The target was a nucleotidyl transferase AbiEii/AbiGii toxin family protein from Actinomycetes.

Target sequence: MARTRTPRQALGEHFAEKLHALTRDYGDWPNTRVKDLVDLVLLIENGLAPDGELVDVCRHVFTVRATHALPEEIPDLPPRWDIDYPTQAQGLTNVPADLSSALGFVRDFWQRTIACDHGGRERH

Starting minibinder: QESLKEIKEKLKKRVIKRLKEKGLEEKYKKIPAYIGKTDGLTDEEDLEDAIDRLETYEAIIEQ

Predicted structure:
């Protein structure tokens, strides 16, 4: 496909791919996607909107990849990331570089994003 | 045909130039080290991951 996506479409697609990789169950393999959490923080800090369009993009990516359901809650991350995440994020993100702050920031954004899914709000 | 290494280097230079134009060079001065530090990847996987990550930063810059 030769079509160029708009910058806003690209942000949402990058978010969705990184959210998918971050939340996958790796079983016996270590989850090594620490840099994806840094990138999620950067995407949010740099203007990604918590809206229904983002939910639709995320739903599409998770459907295409077909490894797990779109999460309602972002799961806890490996305890080792208490060390690994600050190493990658320090000096790069505005959000404090400790894992707890970063995960809370992304969790809050995701909760606000899925709350913008208007399909459920018109029910009695 | 360009190799993945050549693609990565061209994209990295373009992203750094655009960061400088936007006044973001200091904030992202870690990009060279950050892009080249992915333990547990083969050389090809590391190049593909780096290119994807550079495209993410480019999208942030271009919004």
């Amino acid at each position: 496909m030769a079509r160029t996506r708009t910058p806003r479409q690209a942000l949402g697609e990058h978010f969705a791919e990184k959210l998918h990789a971050l939340t996958r169950d790796y079983g016996d393999w270590p989850n090594t996607r620490v840099k994806d959490l840094v990138d999620l923080v950067l995407l949010i800090e740099n203007g990604l909107a918590p809206d229904g369009e983002l939910v639709d993009v995320c739903r599409h990516v998770f459907t295409v990849r077909a490894t797990h359901a779109l999460p309602e809650e972002i799961p806890d991350l490996p305890p080792r990331w208490d060390i690994d995440y600050p190493t990658q994020a320090q000096g790069l993100t505005n959000v404090p570089a400790d894992l707890s702050s970063a995960l809370g920031f992304v969790r809050d954004f995701w909760q606000r994003t899925i709350a913008c899914d208007h399909g459920g709000r018109e029910r009695h | 045909q360009e190799s993945l290494k050549e693609i990565k280097e061209k994209l990295k230079k373009r992203v750094i130039k655009r960061l400088k134009e936007k006044g973001l060079e200091e904030k992202y001065k870690k990009i060279p080290a950050y892009i080249g530090k992915t333990d547990g990847l083969t050389d090809e996987e590391d190049l593909e991951d780096a290119i994807d990550r550079l495209e993410t930063y480019e999208a942030i810059i271009e919004q």

No affinities were measured here: every structure and every outcome was a computed prediction.

We began with A33I, and the predicted effect was strongly negative. Neither alanine nor isoleucine at this position in the binder's second helix kept in contact with the target, although the binder's distant Gln63 lost its packing against target Leu11. The bulkier, branched side chain may have disturbed the binder's own fold, but the contacts left the drop unexplained.

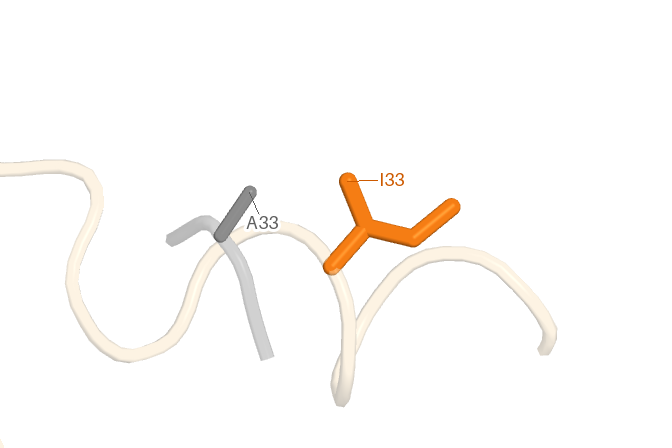
A33I, with no target residue close enough to draw; in the close-ups the old side chain is gray, the new one orange and target residues blue. Here and below, any dashes link polar atoms that lie close in one sampled model; the text counts only contacts that most of the models share.

With K30E+Q63K, predicted affinity decreased sharply. In the binder's second helix, Glu30 rested against target Gly91, where lysine had made no lasting contact. At the C-terminus, Gln63 had lain against target Leu11 and hydrogen-bonded to the backbone of target Asn46, whereas Lys63 only leaned on Asn46. Losing that anchor was a plausible cost, though the charge reversal at position 30 could also have mattered.

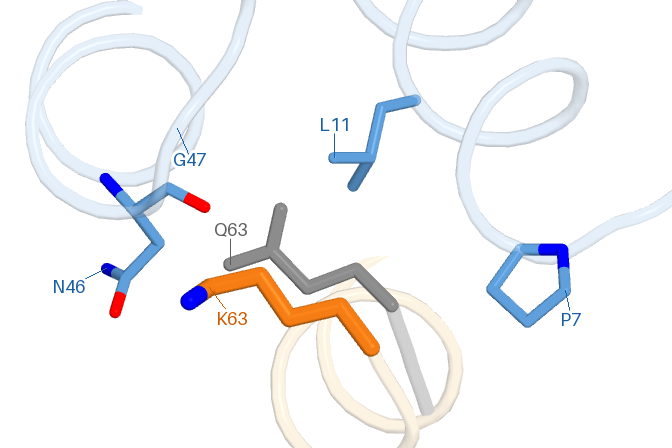
Q63K beside target Pro7, Leu11, Asn46 and Gly47.

The variant Y34R+K37L scored below the template, our best design so far, which was still the starting sequence. In the second helix, Tyr34 had packed against target Lys35 and Val38 and hydrogen-bonded to Asp39, while Lys37 had used its backbone to bond with target Lys35. Arg34 lay against target Leu92 instead, and Leu37 merely grazed Gln88. This helix thus seemed to lose some of its hold around target Lys35.

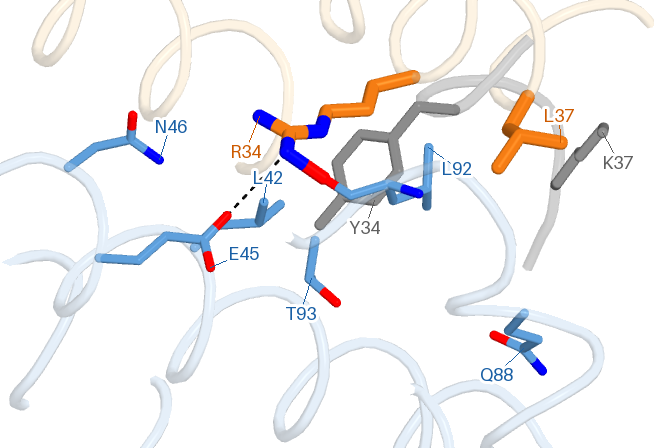
Y34R+K37L near target Leu42, Gln88 and Leu92, with the old binder laid onto the new pose.

Y28H+R53V was expected to reduce affinity greatly. Tyr28, in a binder loop, had hydrogen-bonded to target Asn46, which histidine hardly reached. Arg53, in the third helix, had packed against target Lys35 and Asp39 and formed a salt bridge with Asp39, despite the nearby positive charges of target Lys18, Arg33 and Lys35. Valine, short and uncharged, only brushed Asp39 and Leu42, and the binder changed position. Either lost interaction could have contributed.

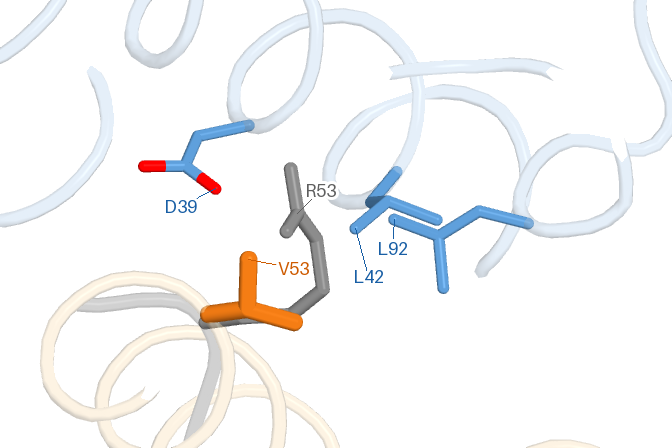
R53V near target Asp39, Leu42 and Leu92, with the old binder laid onto the new pose.

For R53E+Y57M, the predicted effect was strongly negative. Glu53 put a negative charge beside target Asp39, turning attraction into likely repulsion. A turn further along the helix, Tyr57 had hydrogen-bonded to that same aspartate and packed against target Leu42, while methionine just skimmed Leu92. The binder moved and its Lys30 found hydrogen bonds to target Thr93 and Asn94, apparently too little compensation.

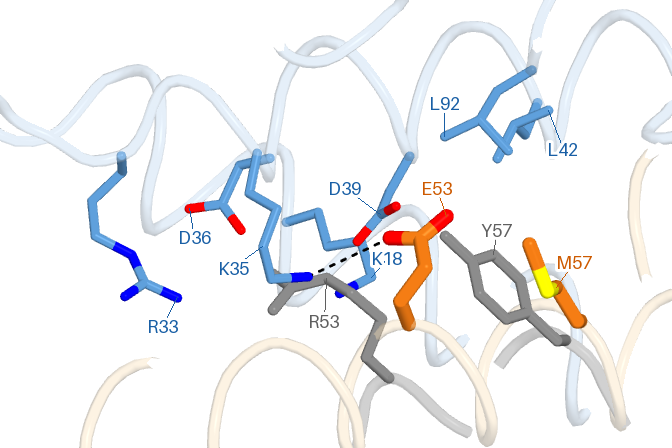
R53E+Y57M among target Lys35, Asp39, Leu42 and Leu92.

Y34F+I35L left predicted affinity essentially unchanged, and we kept the template. Phe34 gave up tyrosine's hydrogen bond to target Asp39 and its packing with Lys35 and Val38, settling against target Leu92. Binder position 35 went from a glancing contact to none that persisted. I took this to suggest that the Tyr34 hydroxyl was dispensable when the ring had a hydrophobic neighbour.

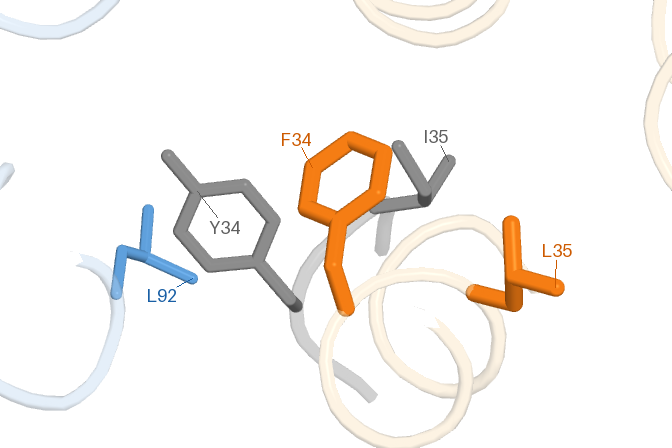
Y34F+I35L near target Leu92, with the old binder laid onto the new pose.

The single mutation R53Q lowered predicted affinity drastically. Glutamine is polar, but it is shorter than arginine and cannot form the salt bridge with target Asp39. The binder could no longer be placed reliably, so there were no new contacts to interpret. With nothing else changed, this was direct evidence that the modelled interface depended on Arg53.

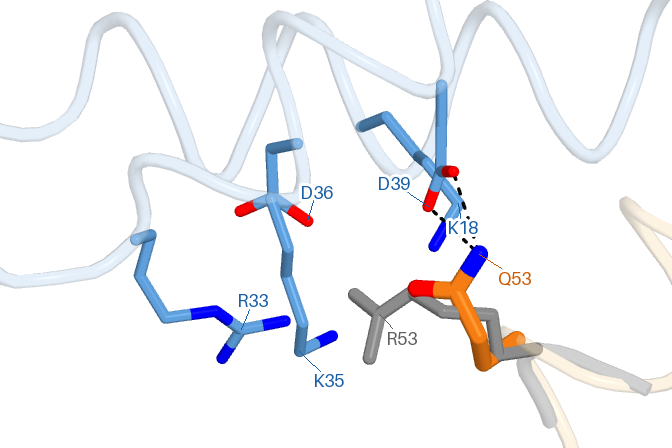
R53Q with target Lys18, Arg33, Lys35, Asp36 and Asp39.

D49W+Y57N scored far below the template. In the third helix, bulky tryptophan replaced the aspartate that had paired with target Arg33, and small asparagine replaced the tyrosine that had reached target Asp39 and Leu42. The predicted placement was too uncertain to show what either new residue did, or which mutation cost more.

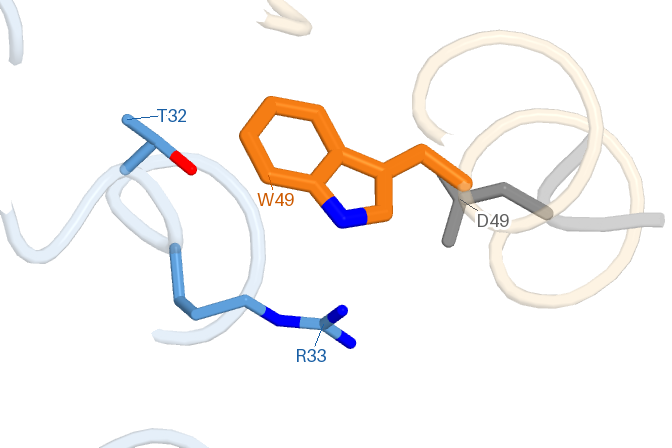
D49W beside target Thr32 and Arg33.

Predicted affinity decreased with Y34F+R53S. Phe34 lay against target Lys35 and Leu92, and Ser53 hydrogen-bonded to target Lys35 and Asp39 in place of arginine's salt bridge. As the binder resettled, its Asp52 also lost a salt bridge with target Lys18. Because Y34F had been tolerated in another pairing, serine was the likelier cause, its neutral hydroxyl only partly standing in for arginine.

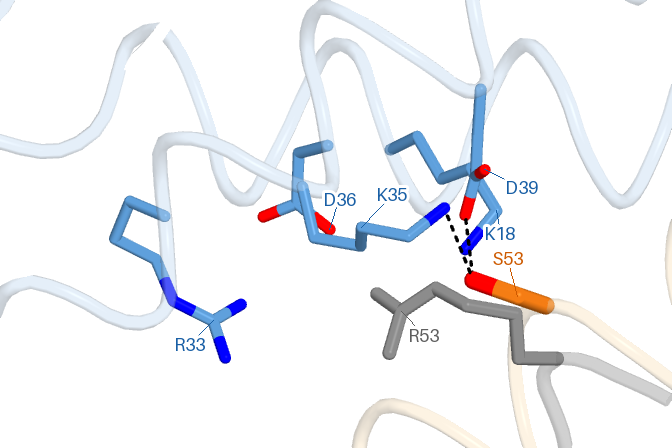
R53S with target Lys18, Arg33, Lys35, Asp36 and Asp39.

For E55R+E62D, the predicted effect was positive, and this variant became the template. Both mutations lay in the third helix: position 55 only grazed target His14 before and after, and the shorter Asp62 drew back from target Pro7. The larger changes came elsewhere, as the binder adjusted its seating. Its Lys30 hydrogen-bonded to the backbone of target Thr93 and to Asn94, while its Asp49 traded the salt bridge with target Arg33 for packing against Lys35. The benefit may therefore have been indirect, and neither mutation could be credited alone.

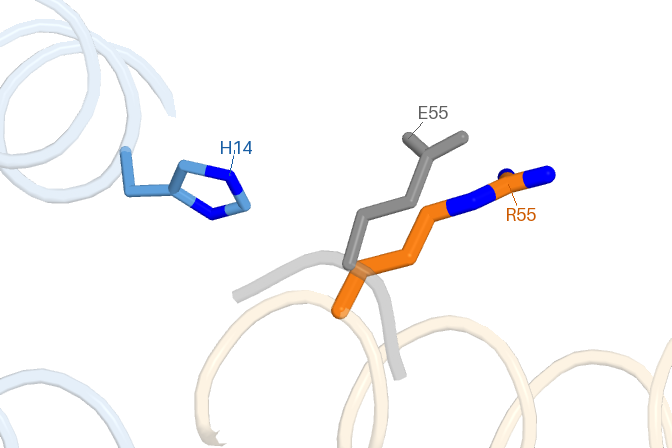
E55R beside target His14.

On that template, D52N+T56V was expected to reduce affinity substantially. Asn52 replaced a salt bridge to target Lys18 with a hydrogen bond. Thr56 had packed against target Lys18, Asp39 and Leu43, whereas valine met His14 and Leu43. The binder also moved, and its Lys30 left target Thr93 and Asn94 for the backbone of Gln88 and Gln90. That rearrangement may have mattered more than either local change.

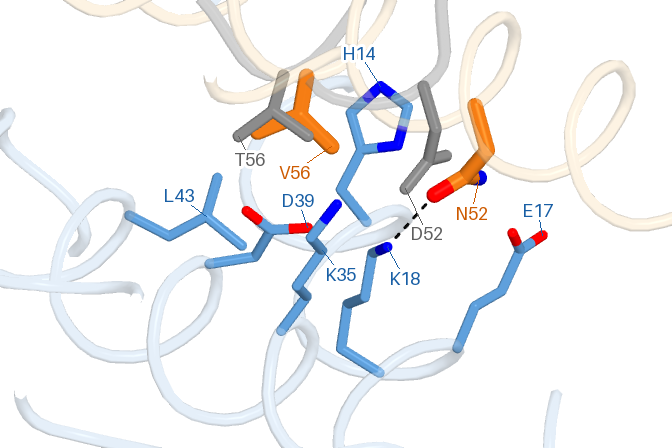
D52N+T56V among target His14, Lys18, Asp39 and Leu43.

R53I+E58Q brought a steep fall in predicted affinity. In this template, Arg53 had hydrogen-bonded to the backbone of target Lys35, lain against Val38 and paired with Asp39. Isoleucine offered only packing against Lys35. Binder position 58 stayed clear of the target with either residue, which pointed to the missing arginine as the main cause.

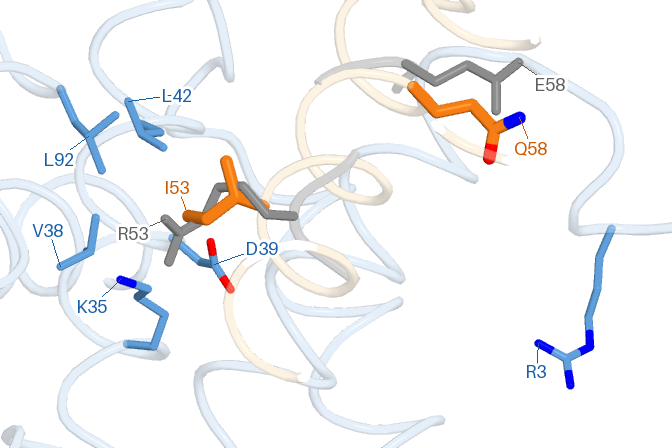
R53I+E58Q with target Lys35, Val38, Asp39 and Leu42.

With T56I, predicted affinity increased, and we carried the mutation forward. Isoleucine kept threonine's contacts with target Asp39 and Leu43 and met His14 in place of Lys18. The binder's Asp46 gained a salt bridge to target Lys35 and its Asp62 settled against target Pro7, although its Ile60 lost touch with target Leu42 and Leu43. A larger hydrophobic side chain probably filled this site better, with a reach that the earlier valine lacked.

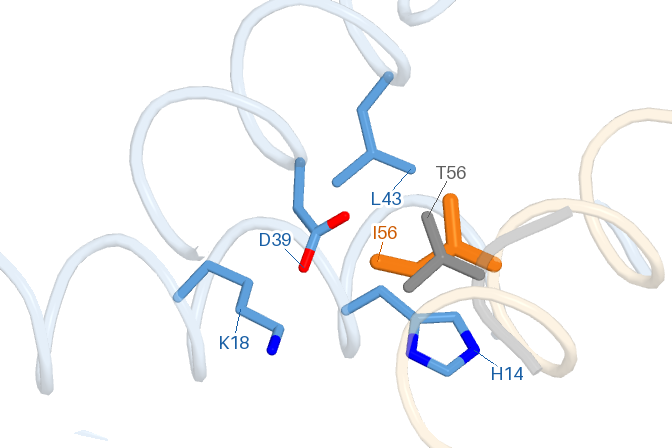
T56I among target His14, Lys18, Asp39 and Leu43.

The predicted effect of D49Q+R53H was strongly negative. Gln49 still lay against target Lys35 but could not keep the salt bridge that Asp49 now made with it, and the binder's Asp46 lost its own bridge to that lysine. His53 hydrogen-bonded to target Asp39 without reproducing arginine's salt bridge or its contacts with Lys35, Val38 and Leu42. Neutral polar groups seemed poor substitutes in this charged patch.

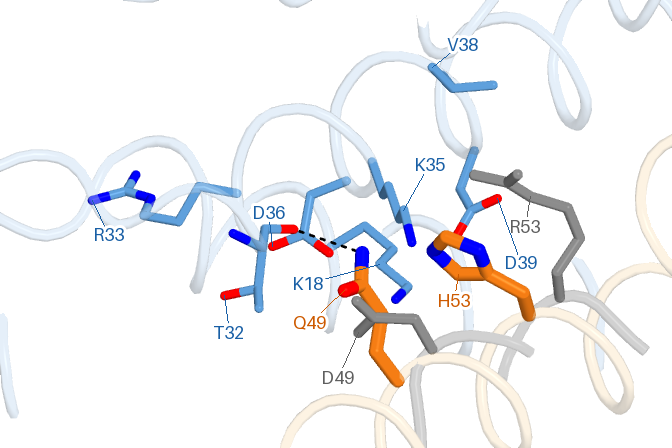
D49Q+R53H near target Arg33, Lys35, Val38 and Asp39.

K37R, in the second helix, scored well below the template. Lysine had scarcely reached target Gln90, whereas arginine packed against target Gln88 and hydrogen-bonded to its backbone. Binder Tyr34 also gained contacts with target Asp39 and Leu42. However, binder Lys30 lost its bonds to target Thr93 and Asn94, and binder Asp46 its bridge to target Lys35. The new contacts apparently came at the expense of more useful ones.

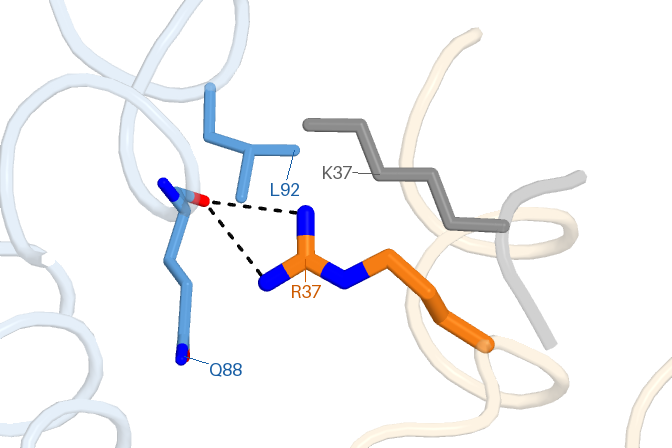
K37R near target Gln88 and Leu92, with the old binder laid onto the new pose.

E2P+D52S was expected to enhance affinity, and it became the new template. Position 2, in the binder's N-terminal loop, did not engage the target either way. Ser52 exchanged the salt bridge to target Lys18 for a hydrogen bond and removed a negative charge that had earlier sat near target Asp36 and Asp39. Relief of repulsion might have helped, but asparagine had been neutral too, so serine's small size, the different residue 56 or the proline may also have counted.

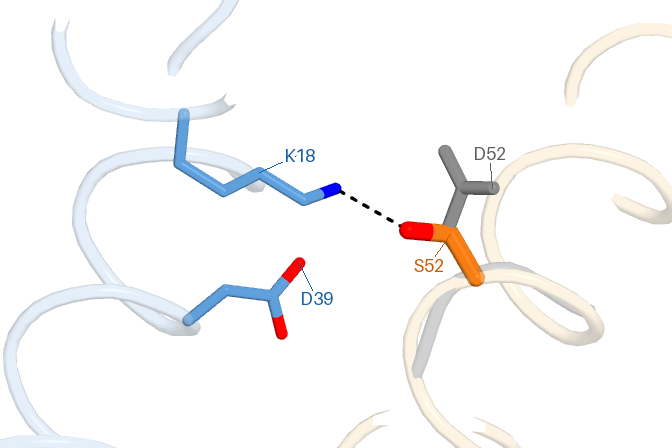
D52S with target Lys18 and Asp39.

Predicted affinity dropped heavily with Y34H+K37R. Tyr34 had by now been resting against target Leu92 alone. Histidine kept that contact, added packing with target Lys35 and Val38, and hydrogen-bonded to Lys35 and Asp39, while Arg37 only brushed Lys35. Yet the binder moved, losing the bonds from its Lys30 to target Thr93 and Asn94 and from its Asp46 to target Lys35. K37R alone had caused the same losses, so histidine need not have been responsible.

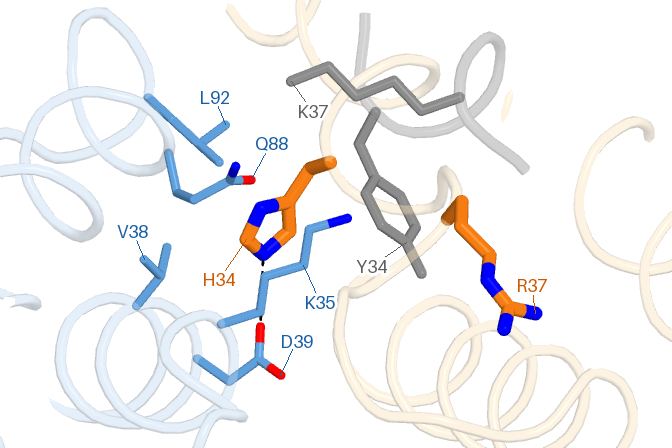
Y34H+K37R near target Lys35, Val38, Asp39, Gln88 and Leu92, with the old binder laid onto the new pose.

Y57F had a large negative predicted effect. Phenylalanine kept tyrosine's packing against target Leu42 and added Leu92, but the binder slid, and its Lys30 came away from target Leu92, Thr93 and Asn94. Tyr57 had shown no hydrogen bond to the target in this template, so no directly broken bond explained the result. Its hydroxyl may have helped position the ring, and with it the binder.

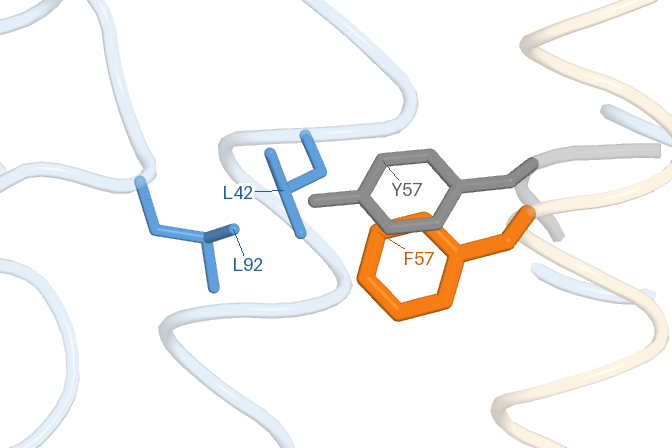
Y57F beside target Leu42 and Leu92.

A59E was expected to reduce affinity severely. In the third helix, Ala59 had fitted against target Leu11, whereas glutamate lay against target Ala10. Binder Arg53 also lost its hydrogen bond to the backbone of target Lys35 and its contact with Val38. A long, charged side chain probably suited this hydrophobic spot poorly and unsettled the helix.

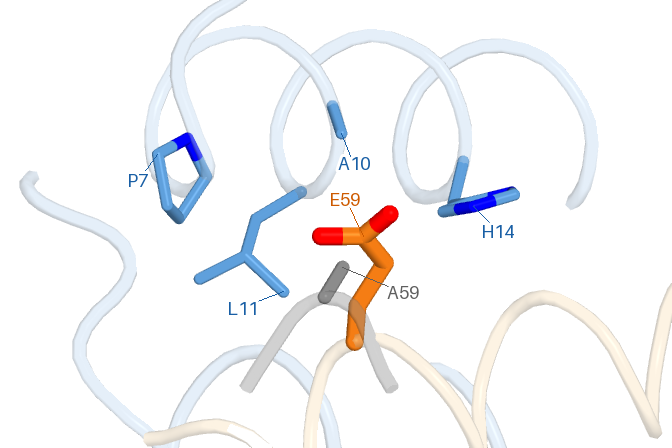
A59E among target Pro7, Ala10, Leu11 and His14.

The best design overall carried E2P+D52S+E55R+T56I+E62D. It scored far above the starting binder, and its interface was predicted with confidence.

Final sequence: QPSLKEIKEKLKKRVIKRLKEKGLEEKYKKIPAYIGKTDGLTDEEDLEDAISRLRIYEAIIDQ

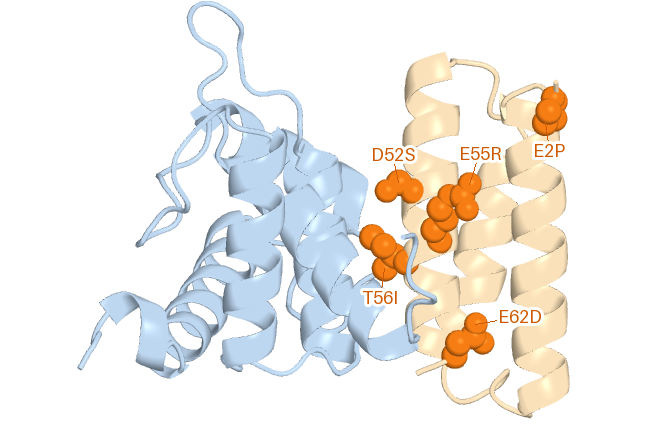
The whole final complex, with the target pale blue, the binder pale orange and the side chains that differ from the start as orange spheres.

So what did this target want? The predictions favored a helix carrying Arg53, whose length and charge let it pair with target Asp39 while reaching Val38 and the Lys35 backbone. Every variant that replaced it lost predicted affinity. Nearby, they favored acidic Asp46 and Asp49 facing target Lys35, with Asp49 also bridging to Arg33, and tolerated a small, neutral Ser52 bonded to target Lys18.

Further along that helix, the preference turned to hydrophobic fit: Ile56 against target His14, Asp39 and Leu43, Tyr57 with its hydroxyl retained against Leu42, and a small Ala59 against Leu11. Binder Ile60, Asp62 and Gln63 completed that end of the interface around target Pro7, Leu11 and Asn46. From the second helix, the predictions favored an aromatic ring at position 34 against target Leu92, and Lys30 reaching target Thr93 and Asn94.

They disfavored isoleucine at binder position 33, arginine at 37, phenylalanine at 57 and glutamate at 59. Above all, they argued against giving up Arg53, or gaining a local contact at the cost of the binder's anchors elsewhere.